# Reading a nanobody interface on glutaredoxin

The target, a bacterial glutaredoxin: MAKVRMYCTRFCPYCIMAIRLLTKKGQEIEKIFVDDDPSLRDHMIEESQGRTTVPQIFIDEAHIGGYTDMVQLDHNDALDSLLTAEAAI

The starting binder, a nanobody: EVQLVESGGGLVQAGESLRLSCAASGSISSILIMGWYRQPPGKQREGVAAILSGGRTAYAESVKGRFAISKANAKNTVYLQMNSLRPEDTAVYYCKVIEVNGIYWGQGTQVTVSS

Backbone model:
């Protein structure tokens, strides 16, 4: 299984939907909550190529983007391949 | 837009080896998966091997132990080392790249294994 890391806030609807999508696939998530934490939010922005919104999703340390970016990969049948190498073939 | 250039195909005898290469170029953001597929004569295209950005790999059962996928990240290049080749490995081999902005295929390179 891939290592999934996500910057999020506790009440963000897109964060909730991203967590639900990944959990439905059996994926564990390292959640990094940036609620009221300017230093941690600055770190997120730095890793996310300047993006300032949540969620920001990383799979095996590759920056995927936010929820809509991940959904696009899922619709293209690429998300399962990223989470499980066997799904890539 | 990403362009894929495959090389290394050809005609070999059973038991010999070949190494395929696929170099990705163009407007590359972040490559997520690189892989190889093949289409044997008269058959559907099938997955052969894939390597993910984190280095995890997968192989079709028919090639495990004989084929090895690897990559050179600095060159955006994926390789397929094909050892102990058999006539049933005869196919057009296609490179596939999944990138954050799209999915791309090479034009294919012919591998022919004679008995």
């Amino acid at each position: 299984m891939a290592k999934v890391r996500m910057y999020c806030t506790r009440f963000c609807p897109y964060c909730i939907m991203a967590i639900r999508l990944l959990t439905k696939k059996g994926q564990e998530i390292e959640k990094i909550f940036v609620d009221d934490d300017p230093s941690l939010r600055d770190h997120m922005i730095e890793e996310s190529q300047g993006r300032t919104t949540v969620p920001q999703i990383f799979i095996d340390e590759a920056h995927i983007g936010g929820y809509t970016d991940m959904v696009q990969l899922d619709h293209n049948d690429a998300l399962d391949s990223l989470l499980t190498a066997e799904a890539a073939i | 837009e990403v362009q894929l250039v495959e090389s290394g195909g050809g005609l070999v005898q059973a038991g010999e080896s070949l190494r395929l290469s696929c170099a990705a170029s163009g407007s590359i953001s972040s490559i997520l998966i690189m892989g190889w597929y093949r289409q044997p004569p008269g058959k559907q295209r099938e997955g052969v091997a894939a390597i993910l950005s984190g280095g995890r790999t997968a192989y079709a059962e028919s090639v495990k132990g004989r084929f090895a996928i690897s990559k050179a990240n600095a060159k955006n290049t994926v390789y397929l080392q094909m050892n102990s080749l058999r006539p049933e490995d005869t196919a057009v081999y296609y490179c596939k790249v999944i990138e954050v902005n799209g999915i791309y295929w090479g034009q294919g390179t012919q591998v022919t294994v004679s008995s």

The site spans the target's C-terminal helical region and a neighboring strand. Binder Leu32, Ile33 and Leu52 gather around target Leu82, while binder Arg56 pairs with target Asp60.

Every structure and outcome here is a prediction, with nothing measured. Numbering is sequential along each chain, not by an antibody scheme. Substitutions are always in the binder, and each variant is compared with the parent sequence, the best design so far.

## 1. I28V/I98V/E99Q

What follows from trimming two isoleucines and removing a charge? Ile98 rests against target Ala78; Ile28 and Glu99 have no lasting contacts.

Result: The variant is expected to help and becomes the parent sequence. Val98 and Gln99 graze target Leu73, and binder Val100 now meets target Ile64. That added hydrophobic contact may explain the gain.

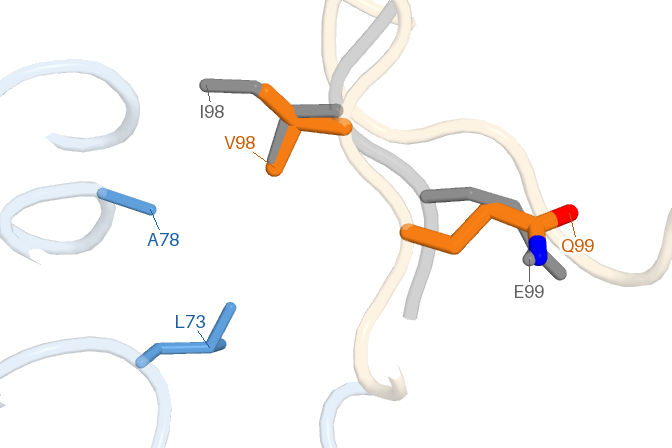
I98V/E99Q near target Leu73 and Ala78, with old side chains gray, new ones orange and target residues blue. Here and below, any dashes link polar atoms that lie close in one sampled model; the text counts only contacts that most of the models share.

## 2. G54D/V98T/Q99L

How does an acid in CDR2 fare alongside two CDR3 changes? Gly54 grazes target Asp60, Val98 target Leu73 and Ala78, and Gln99 target Leu73.

Result: Together they are expected to hurt badly. Asp54 presses against target Asp60, making repulsion between like charges a likely contributor.

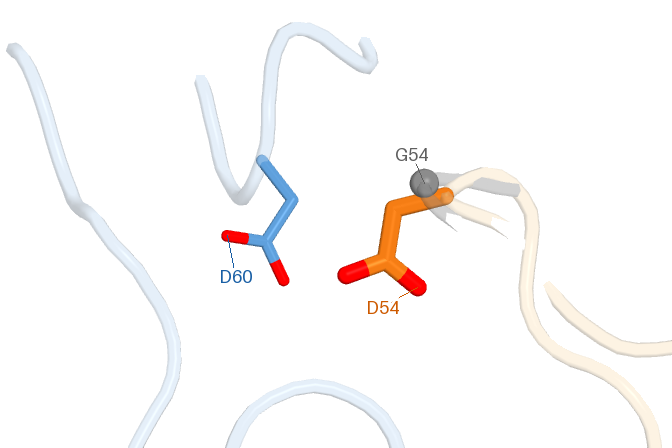
G54D beside target Asp60.

## 3. L52I/V98A

Do modest changes in hydrophobic shape matter? Leu52 lies against target Leu82 and Ala85, while Val98 skims target Leu73 and Ala78.

Result: Little change is expected, so the parent sequence stays. Ile52 keeps the leucine's partners, and binder Ile33 reaches target Ala78, perhaps compensating for the smaller Ala98.

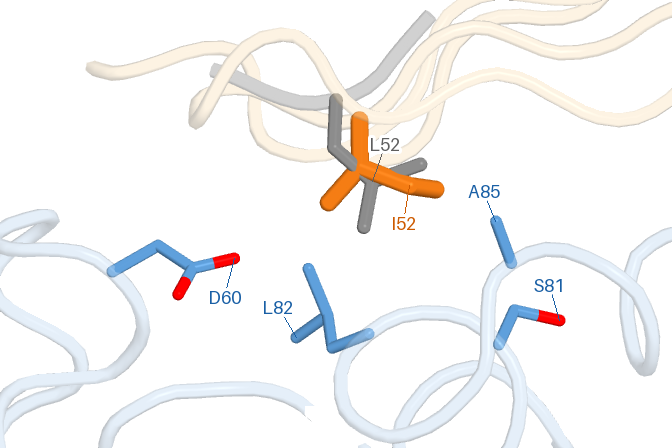
L52I with target Leu82 and Ala85.

## 4. R56W/T57Y

What do two aromatic rings do in CDR2? Arg56 forms a salt bridge with target Asp60, contacts target Ala2 and hydrogen-bonds to the target's Leu82 backbone. Thr57 brushes target Ala85.

Result: This pair is expected to hurt severely. No reliable binding geometry emerges. Tryptophan cannot form the salt bridge, and the added bulk may also be hard to accommodate.

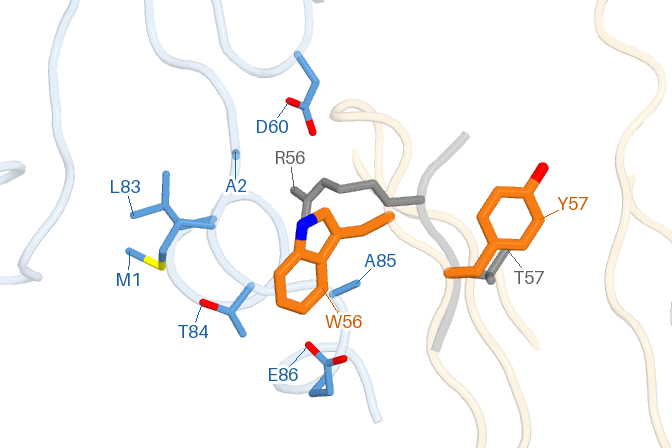
R56W/T57Y laid onto the parent's pose, near target Asp60 and Ala85.

## 5. R56I/Y59I

And if isoleucine replaces both an arginine and a tyrosine? Arg56 pairs with target Asp60, and Tyr59 lightly touches target Ile89.

Result: The variant is expected to hurt greatly. Ile56 only skims target Asp60 and Ala85, while position 59 keeps its faint contact. The missing salt bridge is a cause shared with the previous variant, and a plausible one.

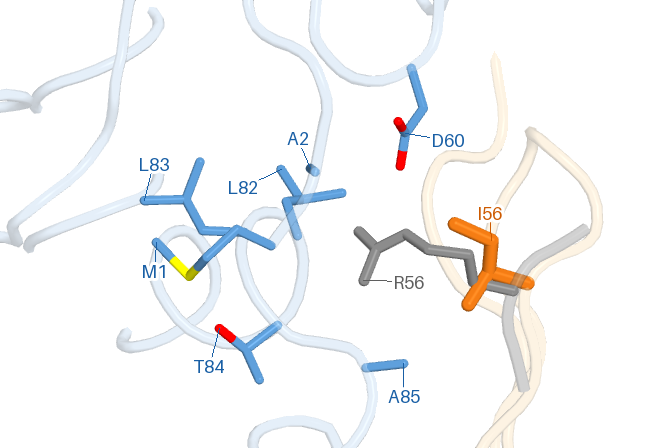
R56I near target Asp60 and Ala85.

## 6. L32P/S53A

What happens with proline in CDR1 and one less hydroxyl in CDR2? Leu32 nestles among target Ile64, Leu73 and Leu82; Ser53 grazes target Ile59, Asp60 and Ala62.

Result: These substitutions are expected to hurt a great deal. Pro32 retains only target Leu82. Its short ring probably leaves the hydrophobic patch underfilled, and may also constrain the loop.

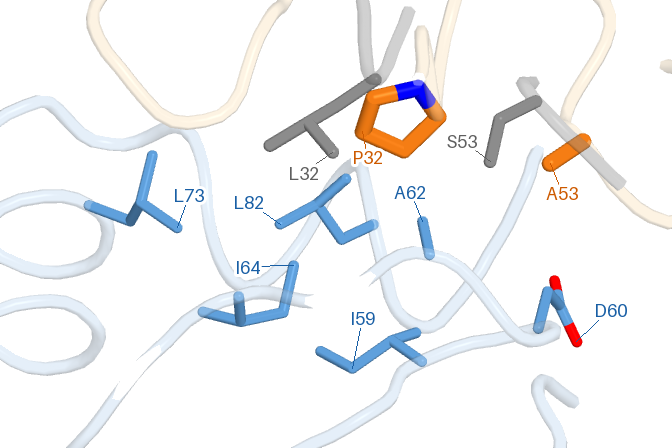
L32P/S53A with target Asp60, Ile64, Leu73 and Leu82.

## 7. S53T/Y59F

Does adding a methyl and dropping a hydroxyl register? Ser53 sits lightly by target Ile59, Asp60 and Ala62, and Tyr59 by target Ile89.

Result: The pair is expected to make no real difference and is not kept. Thr53 settles against target Ala62, and Phe59 still grazes target Ile89. Both positions seem to tolerate conservative changes.

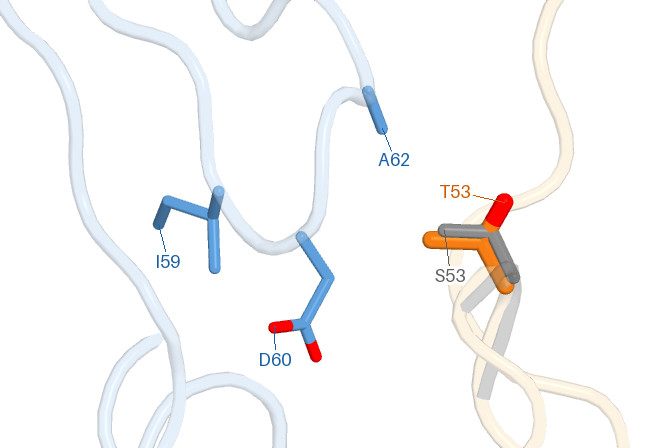
S53T beside target Ile59, Asp60 and Ala62.

## 8. G54N/V98Y

What comes of enlarging two lightly engaged residues? Gly54 is near target Asp60, and Val98 near target Leu73 and Ala78.

Result: The enlargement is expected to hurt heavily. Tyr98 lies against target Leu73 and Ala78, but the pose shifts. Binder Leu52 leaves target Leu82, and binder Tyr37 loses its hydrogen bond to the target's Ala88 backbone. The extra bulk may be displacing the binder.

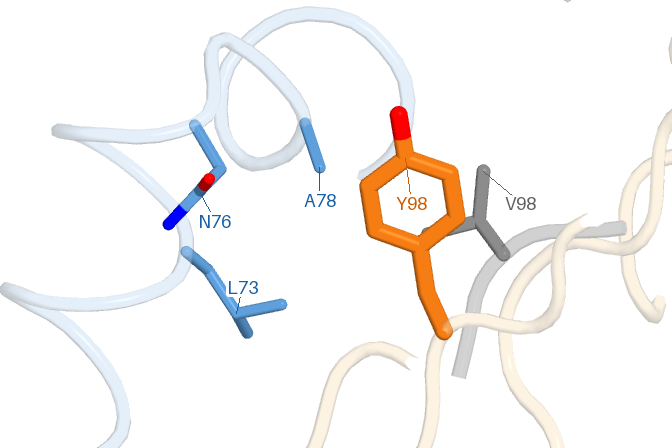
V98Y near target Leu73, Asn76 and Ala78.

## 9. V98K/V100L

How do longer side chains suit CDR3? Val98 skims target Leu73 and Ala78, while Val100 rests on target Ile64 and Asp69.

Result: They are expected to hurt substantially. Lys98 hydrogen-bonds to target Ser81, but Leu100 no longer contacts target Asp69, and binder Leu32 loses target Leu73. The new bond apparently cannot offset the disturbed packing.

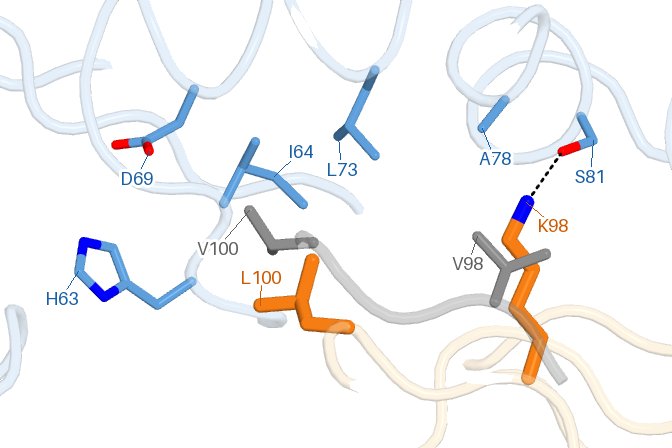
V98K/V100L with target Ile64, Asp69, Leu73 and Ser81.

## 10. L32Y/A50E

What is the effect of a ring at 32 and an acid at 50? Leu32 contacts target Ile64, Leu73 and Leu82; Ala50 brushes target Ala88 and Ile89.

Result: The combination is expected to hurt severely. The model finds no dependable pose, so contacts offer no explanation. Crowding by tyrosine and a charge beside nonpolar residues are both possible.

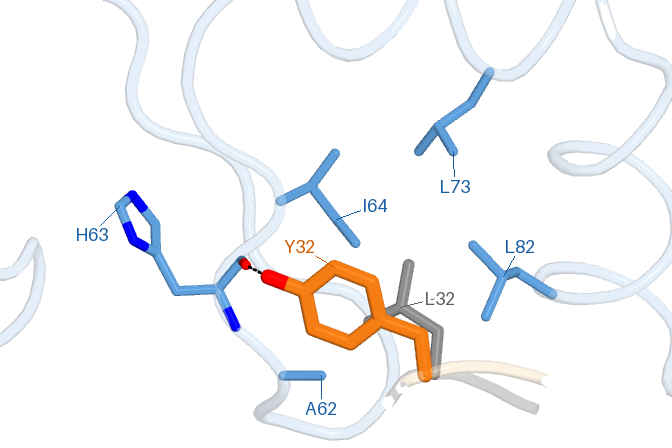
L32Y near target Ile64, Leu73 and Leu82.

## 11. S30N/N101R

Can positions outside the contact surface matter? Neither Ser30 nor Asn101 touches the target consistently.

Result: This variant is expected to help, and it becomes the parent sequence. Arg101 just reaches target Gln72, while Asn30 has no stable partner. So small a change in contacts leaves the gain largely unexplained.

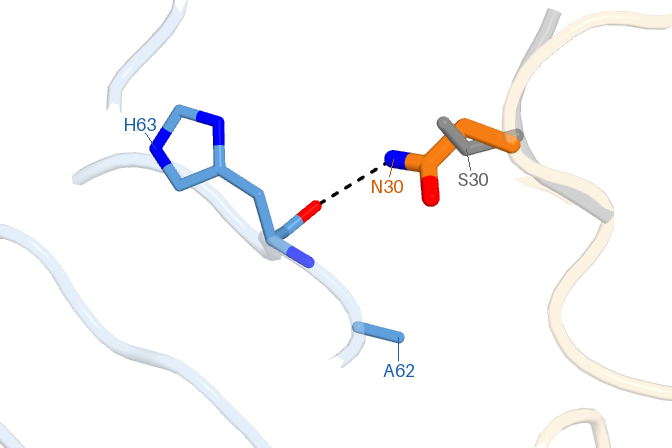
S30N near target Ala62 and His63.

## 12. G54S/R56K

What about serine and lysine around target Asp60? Gly54 grazes that residue, and Arg56 pairs with it while also reaching target Ala2 and the Leu82 backbone.

Result: The pair is expected to help and is carried forward. Lys56 keeps the salt bridge without arginine's other contacts, and Ser54 fits against target Asp60. Binder Arg101 gains a backbone hydrogen bond with target Gln72, and binder Asn30 now bonds to target Gln49. A small, uncharged neighbor may complement the charge pair, though neither substitution is tested alone.

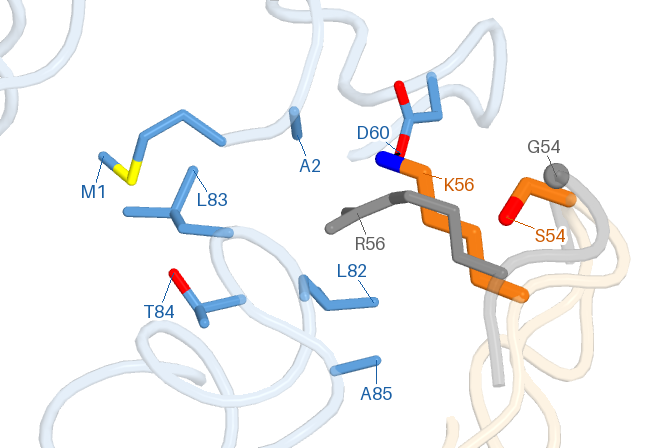
G54S/R56K around target Asp60.

## 13. L52I/A58R/V98D

How are two new charges and an isoleucine received? Leu52 contacts target Leu82 and Ala85, Ala58 target Ala85 and Glu86, and Val98 faintly target Leu73 and Ala78.

Result: The set is expected to hurt badly. Arg58 hydrogen-bonds to target Ser81, but the bonds from binder Asn30 and Tyr37 disappear. Since L52I was tolerated in variant 3, arginine's bulk or Asp98's charge near a nonpolar surface seems the likelier cause.

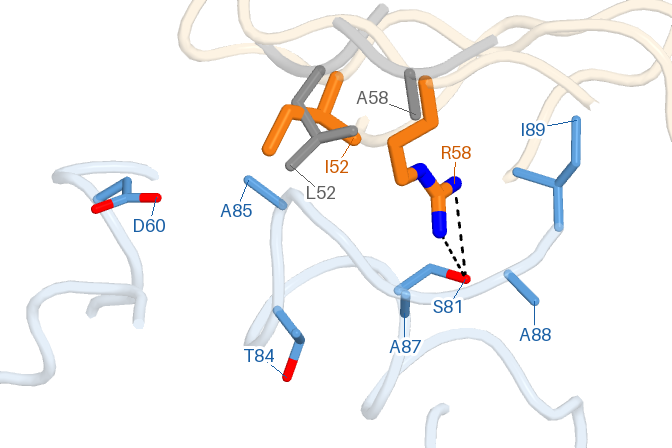
L52I/A58R near target Ser81, Ala85 and Ile89.

## 14. N30H/V98L/R101Y

What do rings at the rim and a leucine at 98 bring? Asn30 bonds to target Gln49, Arg101 makes a backbone bond with target Gln72, and Val98 skims target Leu73 and Ala78.

Result: They are expected to hurt. His30 keeps its bond, Leu98 rests on target Ala78, and Tyr101 bonds to target Asp69. However, binder Leu52 loses target Leu82 and binder Val100 loses target Ile64, suggesting a poor trade of central packing for peripheral contacts.

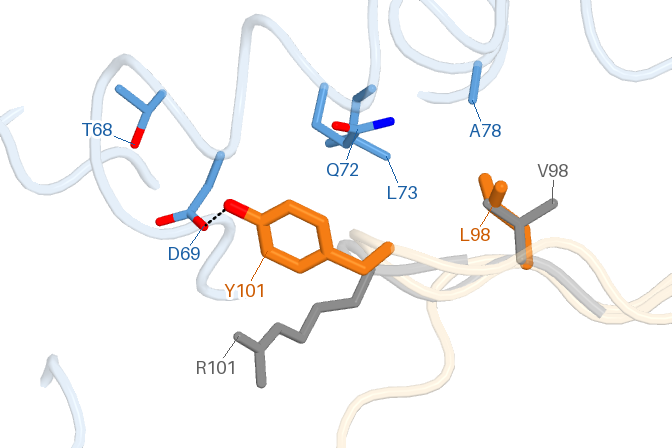
V98L/R101Y with target Asp69, Gln72 and Ala78.

## 15. N30Q/L32Y

How does Tyr32 behave with a different companion? Leu32 sits among target Ile64, Leu73 and Leu82, and Asn30 bonds to target Gln49.

Result: Here the changes are expected to hurt. Tyr32 keeps leucine's partners, adds target Ala62 and bonds to the target's His63 backbone. Yet Gln30 misses target Gln49, and binder Val100 and Arg101 lose their hold. The larger ring may be crowding out CDR3.

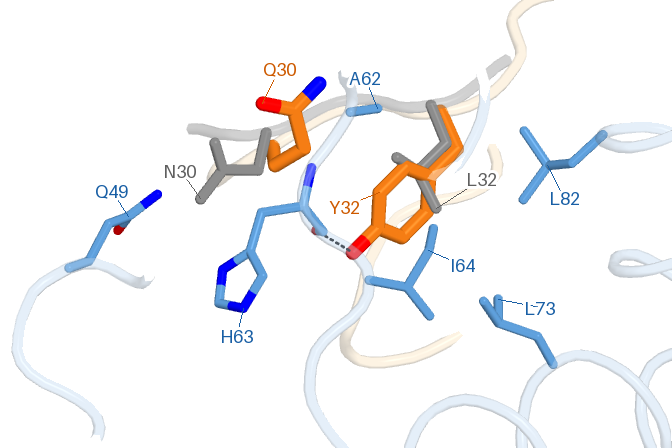
N30Q/L32Y with target Gln49, His63, Ile64 and Leu82.

## 16. L52R/S53G/T57N

What follows from reshaping CDR2 with arginine, glycine and asparagine? Leu52 covers target Leu82 and Ala85; Ser53 brushes target Ala62, and Thr57 target Ala85.

Result: The variant is expected to hurt greatly. Arg52 bonds to the target's Ser81 backbone but abandons Leu82, Gly53 and Asn57 disengage, and binder Tyr37 loses its bond. A charged side chain probably suits this hydrophobic spot poorly.

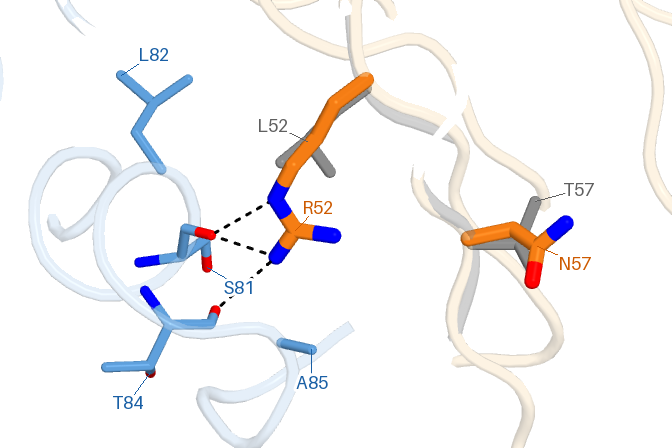
L52R/T57N near target Ser81, Leu82 and Ala85.

## 17. N30Y/R101Y

What do two rim tyrosines do with Val98 left alone? Asn30 bonds to target Gln49, and Arg101 has its backbone bond with target Gln72.

Result: The tyrosines are expected to hurt. They hydrogen-bond to target Gln49 and Asp69, respectively, but binder Val100 again leaves target Ile64. Variant 14 shares both R101Y and this loss, hinting that Tyr101 repositions the loop.

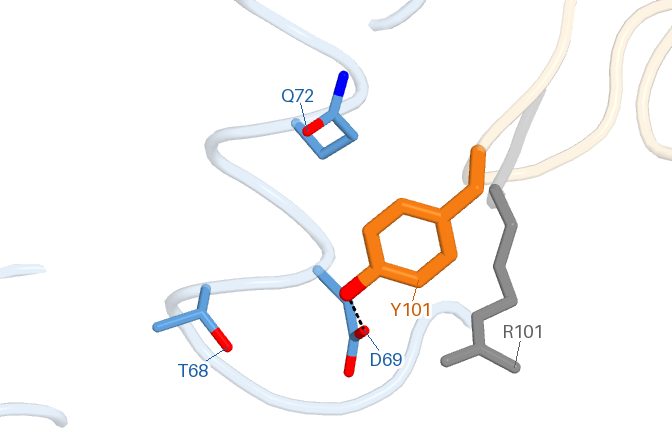
R101Y near target Thr68, Asp69 and Gln72.

## 18. L32K/L52A

Can lysine and alanine stand in for two leucines? Both leucines contact target Leu82; Leu32 also reaches target Ile64 and Leu73, and Leu52 target Ala85.

Result: The exchange is expected to hurt severely. No trustworthy pose is predicted. Lysine likely brings charge into the hydrophobic patch, while alanine leaves part of it uncovered.

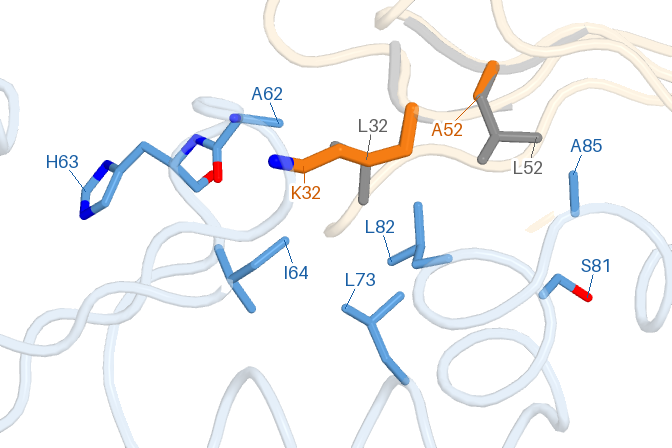
L32K/L52A laid onto the parent's pose, near target Ile64, Leu73, Leu82 and Ala85.

## The best design

Variant 12 is the best overall, carrying I28V/S30N/G54S/R56K/I98V/E99Q/N101R. It is predicted to improve greatly on the start, with a confidently modelled interface.

Its sequence: EVQLVESGGGLVQAGESLRLSCAASGSVSNILIMGWYRQPPGKQREGVAAILSSGKTAYAESVKGRFAISKANAKNTVYLQMNSLRPEDTAVYYCKVVQVRGIYWGQGTQVTVSS

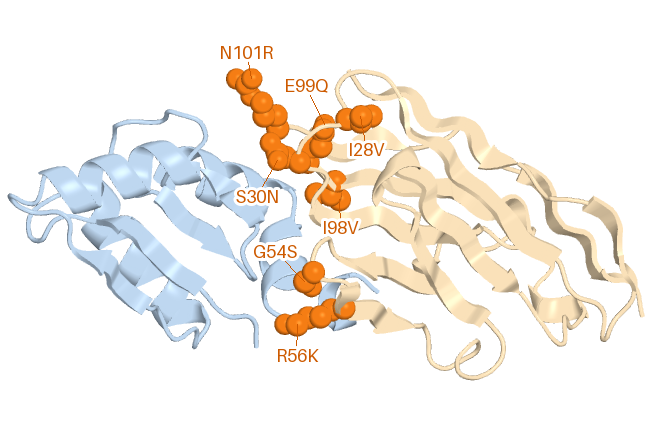
The final complex, with the target pale blue, the binder pale orange and side chains that differ from the start as orange spheres.

## What this target wants

The predictions favor medium-sized aliphatic side chains over target Ile64, Leu73 and Leu82: leucine at binder position 32, isoleucine at 33, leucine or isoleucine at 52, and valine at 100. Beside target Asp60, they favor a positive charge at binder 56 and a small, uncharged residue such as serine at 54.

Small nonpolar residues at binder 58 and 98 appear to suit the target's helical surface. Around the edge, the favored design hydrogen-bonds through binder Asn30 to target Gln49, Tyr37 to the target's Ala88 backbone, and Arg101 to target Gln72.

The predictions argue against an acid facing target Asp60, charges in the hydrophobic patch, and bulky residues that gain local contacts while loosening their neighbors. Because substitutions came in groups, these preferences remain inferences.